# Fitting a nanobody to the helices of an OmpH protein

How does a binder hold a helical surface where greasy side chains lie among amides and charges? It must cover the nonpolar patches without leaving polar groups stripped of water and short of partners. That is the problem posed by our target, an OmpH family outer membrane protein from Gammaproteobacteria.

Target sequence: MKKMMILVAMWLLASSSVWAQSQPVIGIINLEQALFNTDAARALEENTRSQFRTDEERLERLNGELREIIERAQRDESIMSEDELRQLNSDAEEKQVQMQVIAERLQNAWNQRQQQFIESQRQFLGQAIEAVVQEGSYDIVLNAEAVAYFNNSFDITALVTAKLNELAR

Starting nanobody (VHH): QVQLVESGGGLVQAGGSLRLSCVVSGSLFVGFMMGWYRQAPGKQRELVAAIKIRGITKYVDSVKGRFTISKDNAKKTVYLQMNSLKPEDTADYFCNLQYFVDPDDSVWGQGTQVTVSS

Modelled complex:
């Protein structure tokens, strides 16, 4: 609904610029899509998936070991000594502490990698947008989030992605 | 078989206090997270308070400063001290023990009703 108001206003502006013999050259960019479609983003995703795979496998192993402890307690607790039950509780707690540490590390690593990637690309993003604007003589570039509707002919996201890939070389 | 038995619910006037208890039966009193959830009629179950294995506590904003979660390992019991009760706290309160990282793989109690009259 809010994006519809902006598209209507742009439509009206385009109509009213007949006097200027040219209409403004407008580009629409999805900034997030421009960044995350880059070769650098794909490399980050591949690296991140590889790192998470190792930790996820460790979590799955710990989860399986904890299930075995619980099943043994459910099956055998009435015939186990106090010392055996105390050992099962200690073993379960140890597994749960390790699982919590790994889960927290995964969450922190994901957040940190996303933040580091965005920060590493900020300067290049500005340069890429400027280059695309100069090459296409754009008068204005709008964020897609601010626009309720646009024709794909206005979309410069892929051009900015391509420029970002060039700058990373 | 691990079972959770809640107690301490009841009818109380606004501004009053209740202490809920959740006794964990069985040999294992270890949880990735232990907590209290509540469900008012026609609403979804929501987290109220939780305590993690390393003692970190979490509370929903609406109860912060009024409710306190604690545990007693020797008694295998999790407590919820509820002070300054409000009519909007009226709900069934459920104890939850999460052994695993996946919260859907957890054990629930049968619940205890808390009714706060205005």
């Amino acid at each position: 609904m809010k994006k519809m108001m902006i598209l209507v206003a742009m439509w009206l502006l385009a109509s009213s610029s007949v006097w200027a013999q040219s209409q403004p050259v407008i580009g629409i960019i999805n900034l997030e899509q421009a960044l995350f479609n880059t070769d650098a983003a794909r490399a980050l995703e591949e690296n991140t998936r590889s790192q998470f795979r190792t930790d996820e496998e460790r979590l799955e192993r710990l989860n399986g070991e904890l299930r075995e402890i619980i099943e043994r307690a459910q099956r055998d607790e009435s015939i186990m000594s106090e010392d055996e039950l105390r050992q099962l509780n200690s073993d379960a707690e140890e597994k749960q502490v390790q699982m919590q540490v790994i889960a927290e590390r995964l969450q922190n690593a994901w957040n940190q990698r996303q933040q580091q990637f965005i920060e590493s690309q900020r300067q290049f993003l500005g340069q890429a947008i400027e280059a695309v604007v100069q090459e296409g003589s754009y008068d204005i570039v709008l964020n897609a989030e601010a626009v309720a509707y646009f024709n794909n002919s206005f979309d410069i996201t892929a051009l900015v992605t391509a420029k970002l890939n060039e700058l990373a070389r | 078989q691990v079972q959770l038995v809640e107690s301490g619910g009841g009818l109380v006037q606004a501004g009053g206090s209740l202490r809920l208890s959740c006794v964990v039966s069985g040999s294992l009193f270890v949880g990735f997270m232990m907590g209290w959830y509540r469900q008012a009629p026609g609403k979804q179950r929501e987290l109220v308070a939780a305590i993690k294995i390393r003692g970190i506590t979490k509370y929903v904003d609406s109860v912060k400063g009024r409710f306190t979660i604690s545990k007693d390992n020797a008694k295998k019991t999790v407590y919820l001290q509820m002070n300054s009760l409000k009519p909007e706290d009226t709900a069934d309160y459920f104890c939850n023990l999460q052994y695993f990282v996946d919260p859907d793989d957890s054990v629930w109690g049968q619940g205890t009703q808390v009714t706060v009259s205005s």

Structures and binding changes alike are computed predictions, unconfirmed by measurement. Residues are numbered sequentially along each chain, without an antibody numbering scheme. Each trial alters the incumbent, the best design so far, and is judged against it. We begin with a nanobody that cannot be placed reliably on the target.

## CDR3 and the other binding loops

If you try Q98R in the binder's CDR3, what outcome would you anticipate?

Prediction: essentially no change in binding. A neutral amide becomes a longer, positively charged side chain, but neither version has a trustworthy position on the target, so there are no contacts to interpret. We keep Gln98.

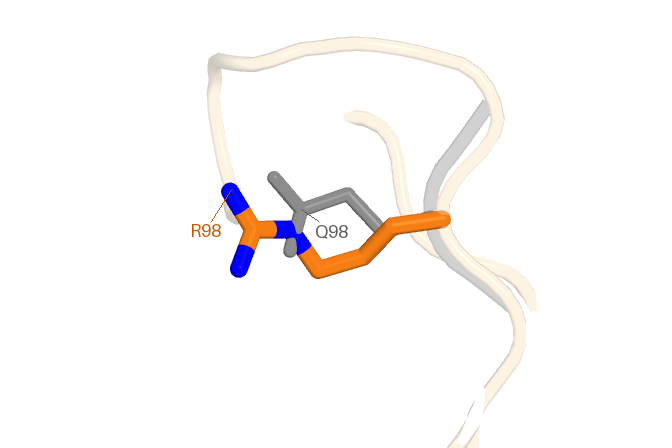
Q98R, with no target residue near enough to draw; close-ups show the old side chain in gray, the new in orange and target residues in blue. Dashes in these pictures mark polar contacts in a single prediction; a bond that most other predictions lack is treated as absent in the text.

Would combining L28V in CDR1, R54H in CDR2 and F100Y in CDR3 hurt the binder's grip?

Prediction: yes, it would weaken binding. The replacements shorten a greasy side chain, remove a dependable positive charge and add a hydroxyl. The complex remains uncertain, and this trial cannot apportion the blame. The starting design stays.

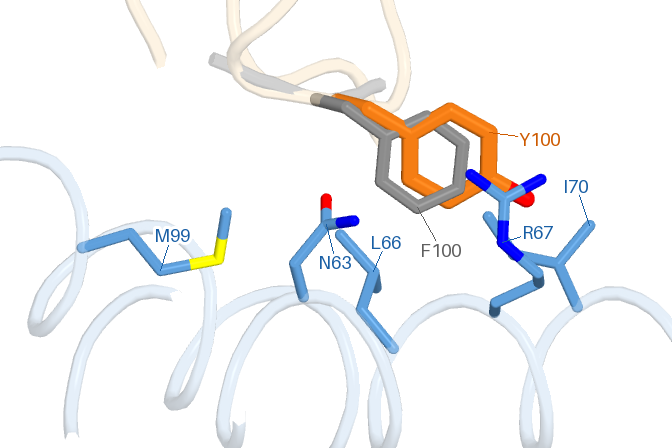
F100Y near the target's Asn63, Leu66, Arg67, Ile70 and Met99.

How is binding affected by F100Y alone?

Prediction: positively. A credible complex emerges, with the binder's Tyr100 lying against the target's Asn63, Leu66, Arg67 and Ile70. A ring with a polar tip plausibly suits this mixed patch, although no hydrogen bond appears to explain the hydroxyl's benefit. The previous decline therefore seems to stem from L28V, R54H or both. F100Y is carried forward.

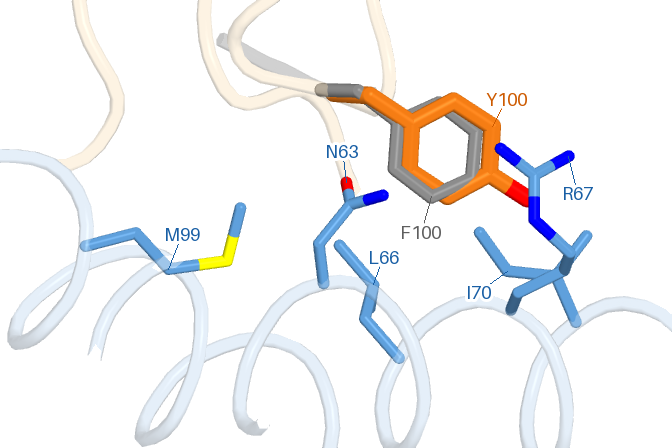
F100Y with the target's Asn63, Leu66, Arg67, Ile70 and Met99.

## CDR1 and CDR2 along the helix

Relative to the incumbent, is the CDR1 variant G31S a tighter or a looser binder?

Prediction: looser. The binder's Gly31 only grazes the target's Gln96, yet with serine the complex is no longer dependably placed. Perhaps the loop needs a backbone shape that glycine adopts easily, or has no room for a side chain. Gly31 stays.

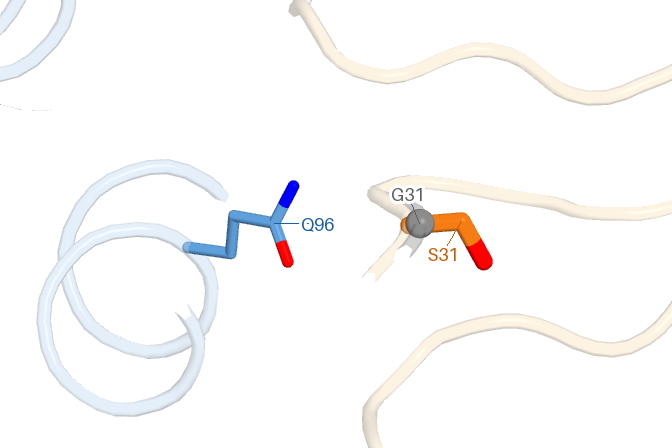
G31S beside the target's Gln96.

What would you expect from I53V in CDR2?

Prediction: an improvement. Ile53 rests against the target's Glu93, Gln96, Val97 and Gln100. Valine, one carbon smaller, keeps all but Glu93, while the binder's Tyr100 lets go of Ile70. Withdrawing a greasy group from a carboxylate may help, but the contacts give no clear explanation. Val53 joins the incumbent.

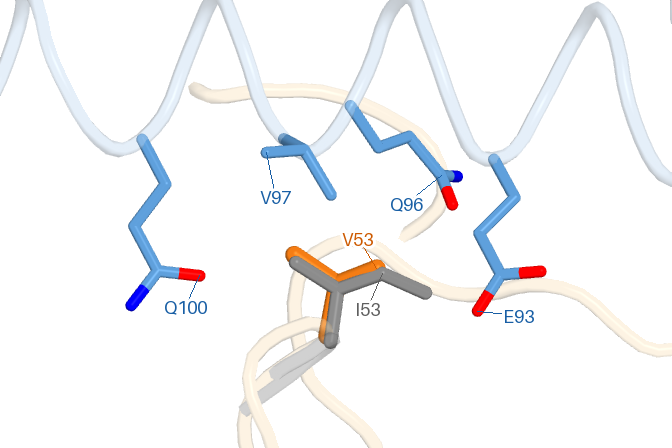
I53V with the target's Glu93, Gln96, Val97 and Gln100.

Would V30F, in CDR1, hurt the binder's hold?

Prediction: yes, binding would weaken. Val30 nestles among the target's Asn89, Ala92, Glu93 and Gln96. Phenylalanine reaches Ile70 but gives up Asn89 and Glu93, and the binder's Leu28 parts from the target's Leu88. The ring probably takes up too much room for its neighbours to settle. We keep valine.

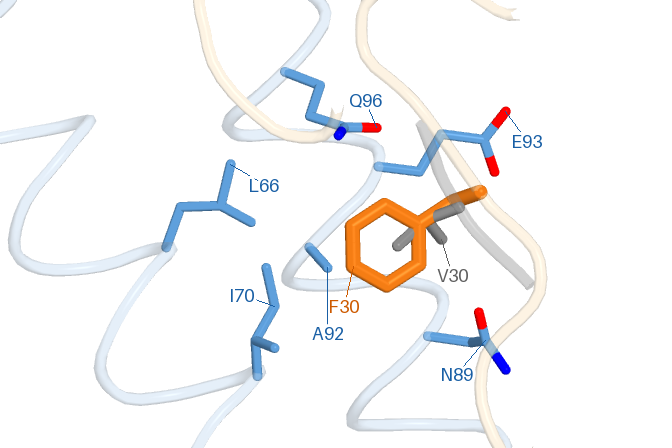
V30F among the target's Ile70, Asn89, Ala92, Glu93 and Gln96.

## CDR3 around the target's Arg67

How does binding respond to D105Q in CDR3?

Prediction: negatively. The binder's Asp105 forms a salt bridge with the target's Arg67, whereas neutral glutamine merely brushes it. The binder's Val101 also loses the target's Leu59. Tyr100 regains Ile70, but that apparently cannot make up for the missing charge pair. Asp105 stays.

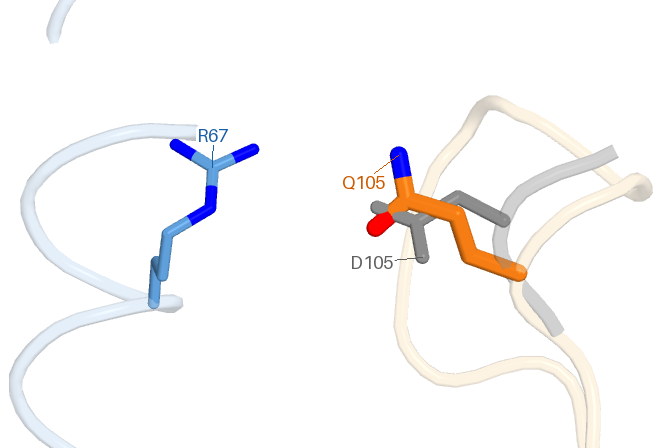
D105Q opposite the target's Arg67.

Does Y100D make a tighter or a looser binder than the incumbent?

Prediction: neither; affinity is about the same. Tyrosine lies firmly against the target's Asn63, Leu66 and Arg67, while aspartate only skims these and Met99. Meanwhile the binder's CDR1 shifts, losing the target's Glu77 and Ala73 but gaining backbone hydrogen bonds to Asn89. That rearrangement may offset the lost ring. A tie leaves Tyr100 in place.

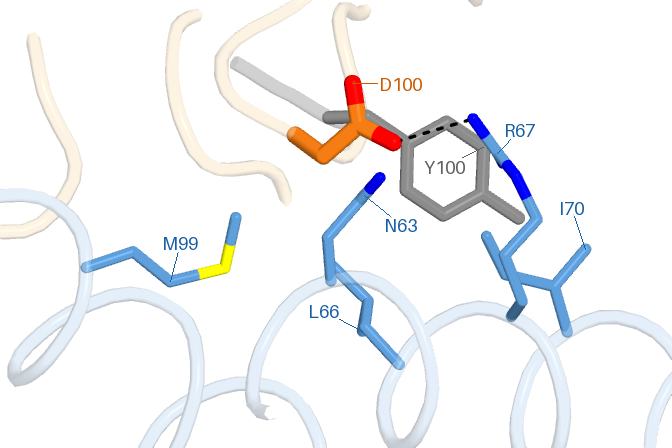
Y100D with the target's Asn63, Leu66, Arg67, Ile70 and Met99.

If you try Y100H instead, what would you anticipate?

Prediction: essentially no change. Histidine gives up tyrosine's contact with the target's Leu66, but hydrogen-bonds to Asn63 and Arg67 and leans on Met99. CDR1 again gains contact with Asn89, while the binder's Leu28 loses Ala73 and Leu88. Polar bonds seem able to stand in for nonpolar contact here, without bettering it. Tyr100 remains.

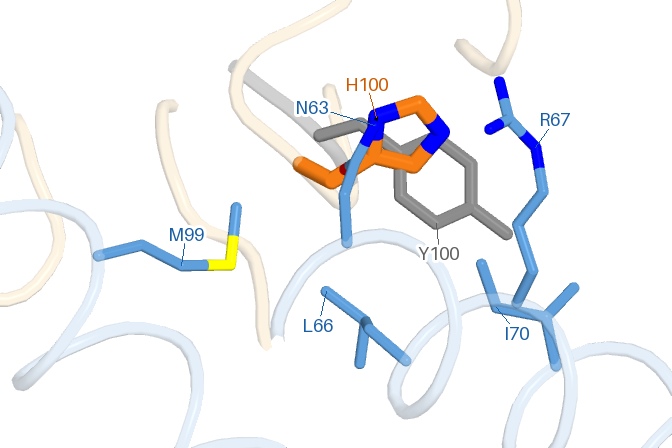
Y100H with the target's Asn63, Leu66, Arg67, Ile70 and Met99.

## The nonpolar patches between the helices

Would L28Q, in CDR1, hurt the binder's grip?

Prediction: yes, it would weaken binding. Leu28 spans the target's Ile70, Ala73, Leu88 and Asn89. Glutamine adds a hydrogen bond to Asn89 but loses Leu88. Nearby, the binder's Phe29 loses its backbone bond to Asn89, and Val30 slips off Asn89 and Ala92. An amide is probably a poor tenant for such a greasy spot. Leucine stays.

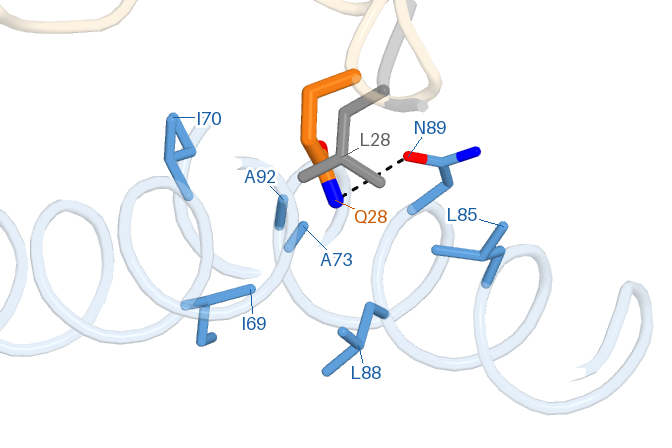
L28Q among the target's Ile69, Ile70, Ala73, Leu88 and Asn89.

How is binding affected by V53L in CDR2 together with Y99D and Y100G in CDR3?

Prediction: very negatively. In the incumbent, Val53 meets the target's Gln96, Val97 and Gln100. Tyr99 covers Ile70 and bonds through its backbone to Gln96, while Tyr100 covers Asn63, Leu66 and Arg67. The variant has no reliable placement. Removing both rings may strip away too much surface, but no single replacement can be blamed. None is kept.

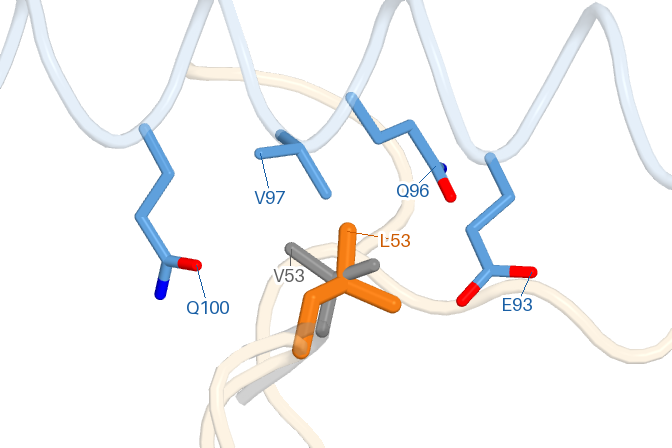
V53L with the target's Glu93, Gln96, Val97 and Gln100.

Is the CDR1 variant V30Y tighter or looser than the incumbent?

Prediction: looser. Tyrosine retains valine's contact with the target's Asn89 and Glu93 and makes a backbone hydrogen bond to Gln96, but leaves Ala92. The binder's Gly31 loses its own bond to Gln96, and Leu28 loses Leu88, as it does with V30F. Both rings thus suggest that this position has little room for bulk. Val30 stays.

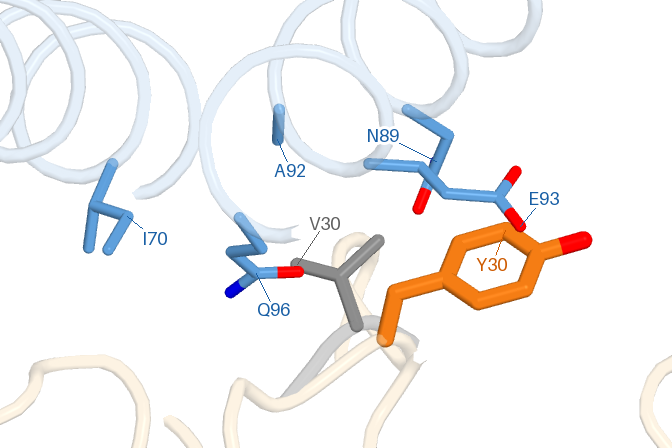
V30Y among the target's Ile70, Asn89, Ala92, Glu93 and Gln96.

## The flanks of the site

What outcome would you expect from D105E in CDR3?

Prediction: an improvement. Glutamate preserves aspartate's salt bridge with the target's Arg67. The binder's Tyr100 regains Ile70, although Ser27 loses side-chain contact with Glu77. The extra carbon may let the charges meet more comfortably. Since similarly sized glutamine fares worse than aspartate, length seems useful only with the charge. Glu105 is carried forward.

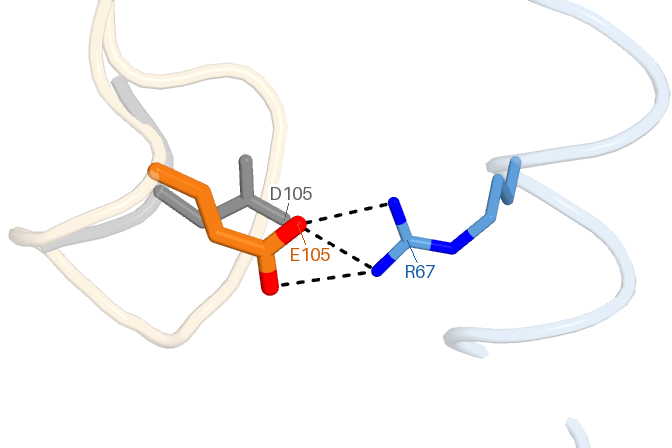
D105E opposite the target's Arg67.

Would F29M, in CDR1, hurt the binder's hold?

Prediction: yes, binding would weaken. Either residue hydrogen-bonds to the target's Asn89 through its backbone. Around it, the binder's Ser27 and Val30 gain backbone bonds to Asn89 and Gln96 respectively, while Val30 loses Ala92 and Gly31 loses its bond to Gln96. These trades do not clearly explain the decline. Phe29 stays.

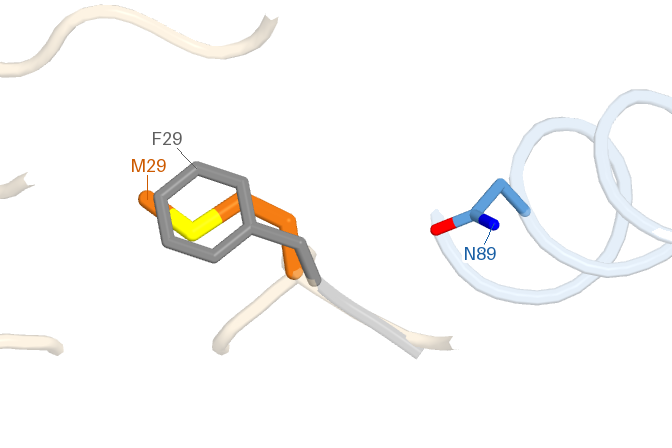
F29M beside the target's Asn89.

How is binding affected by G26V and F29M in CDR1, combined with Y100F in CDR3?

Prediction: positively. Gly26 hardly reaches the target's Gln74 and Glu77, whereas valine settles against Ala73 and Gln74. Met29 keeps the backbone bond to Asn89, and Phe100 keeps tyrosine's partners, Asn63, Leu66, Arg67 and Ile70. The binder's Leu28 gains Ile69 and Phe32 gains Gln96, while Val30 and Lys52 lose some contact.

Valine's added surface is a tempting explanation, since F29M alone does worse and tyrosine outperforms phenylalanine in the starting design. But G26V is never tested alone, so the credit belongs to the combination. All three are carried forward.

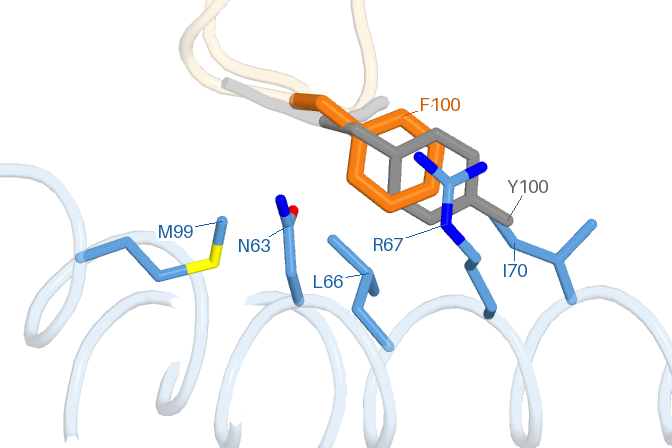
Y100F with the target's Asn63, Leu66, Arg67, Ile70 and Met99.

With S27D and M29S in CDR1 and G55K in CDR2, is the binder tighter or looser?

Prediction: much looser. In the incumbent, the backbone of Ser27 bonds to the target's Glu77 and Asn89, that of Met29 bonds to Asn89, and Gly55 just brushes Glu93. The variant cannot be placed with confidence. Asp27 might repel Glu77, or the other replacements might reshape the loops, but these effects cannot be separated. The incumbent stands.

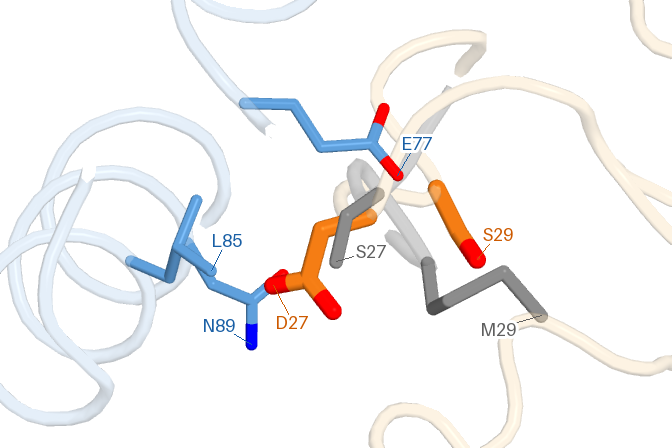
S27D and M29S near the target's Glu77, Leu85 and Asn89.

## The whole interface

The best design carries G26V, F29M, I53V and D105E, with position 100 back at its original phenylalanine. It is predicted to bind far better than the start, though its interface is modelled with only moderate confidence.

Best design: QVQLVESGGGLVQAGGSLRLSCVVSVSLMVGFMMGWYRQAPGKQRELVAAIKVRGITKYVDSVKGRFTISKDNAKKTVYLQMNSLKPEDTADYFCNLQYFVDPDESVWGQGTQVTVSS

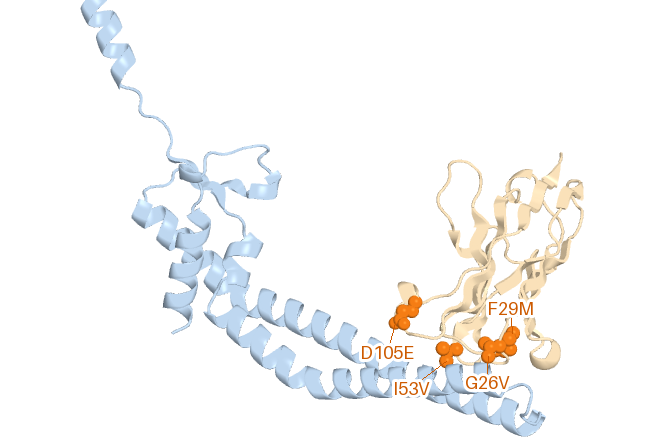
The final complex, with the target pale blue, the binder pale orange and side chains that differ from the start as orange spheres.

So what does this target want? In CDR1, the predictions favor leucine at 28 against the target's Ile69, Ile70, Ala73 and Leu88, compact valine at 30 against Ala92 and Glu93, and glycine at 31. The loop's backbone bonds to Glu77, Asn89 and Gln96, and Val26 and Phe32 extend the covered surface. In CDR2, they favor valine over isoleucine at 53, facing Val97.

In CDR3, they favor an acid at 105, preferably glutamate, paired with the target's Arg67. The binder's framework Lys76 makes another, untested salt bridge with Glu77. The rings at 99 and 100 cover the target's Ile70, although position 100 tolerates histidine or aspartate.

The predictions argue against glutamine at 28 or 105, aromatic bulk at 30, serine at 31 and methionine at 29 on its own. More tentatively, since the evidence comes from combined replacements, they discourage removing both CDR3 rings at once or placing an acid at 27, beside the target's Glu77.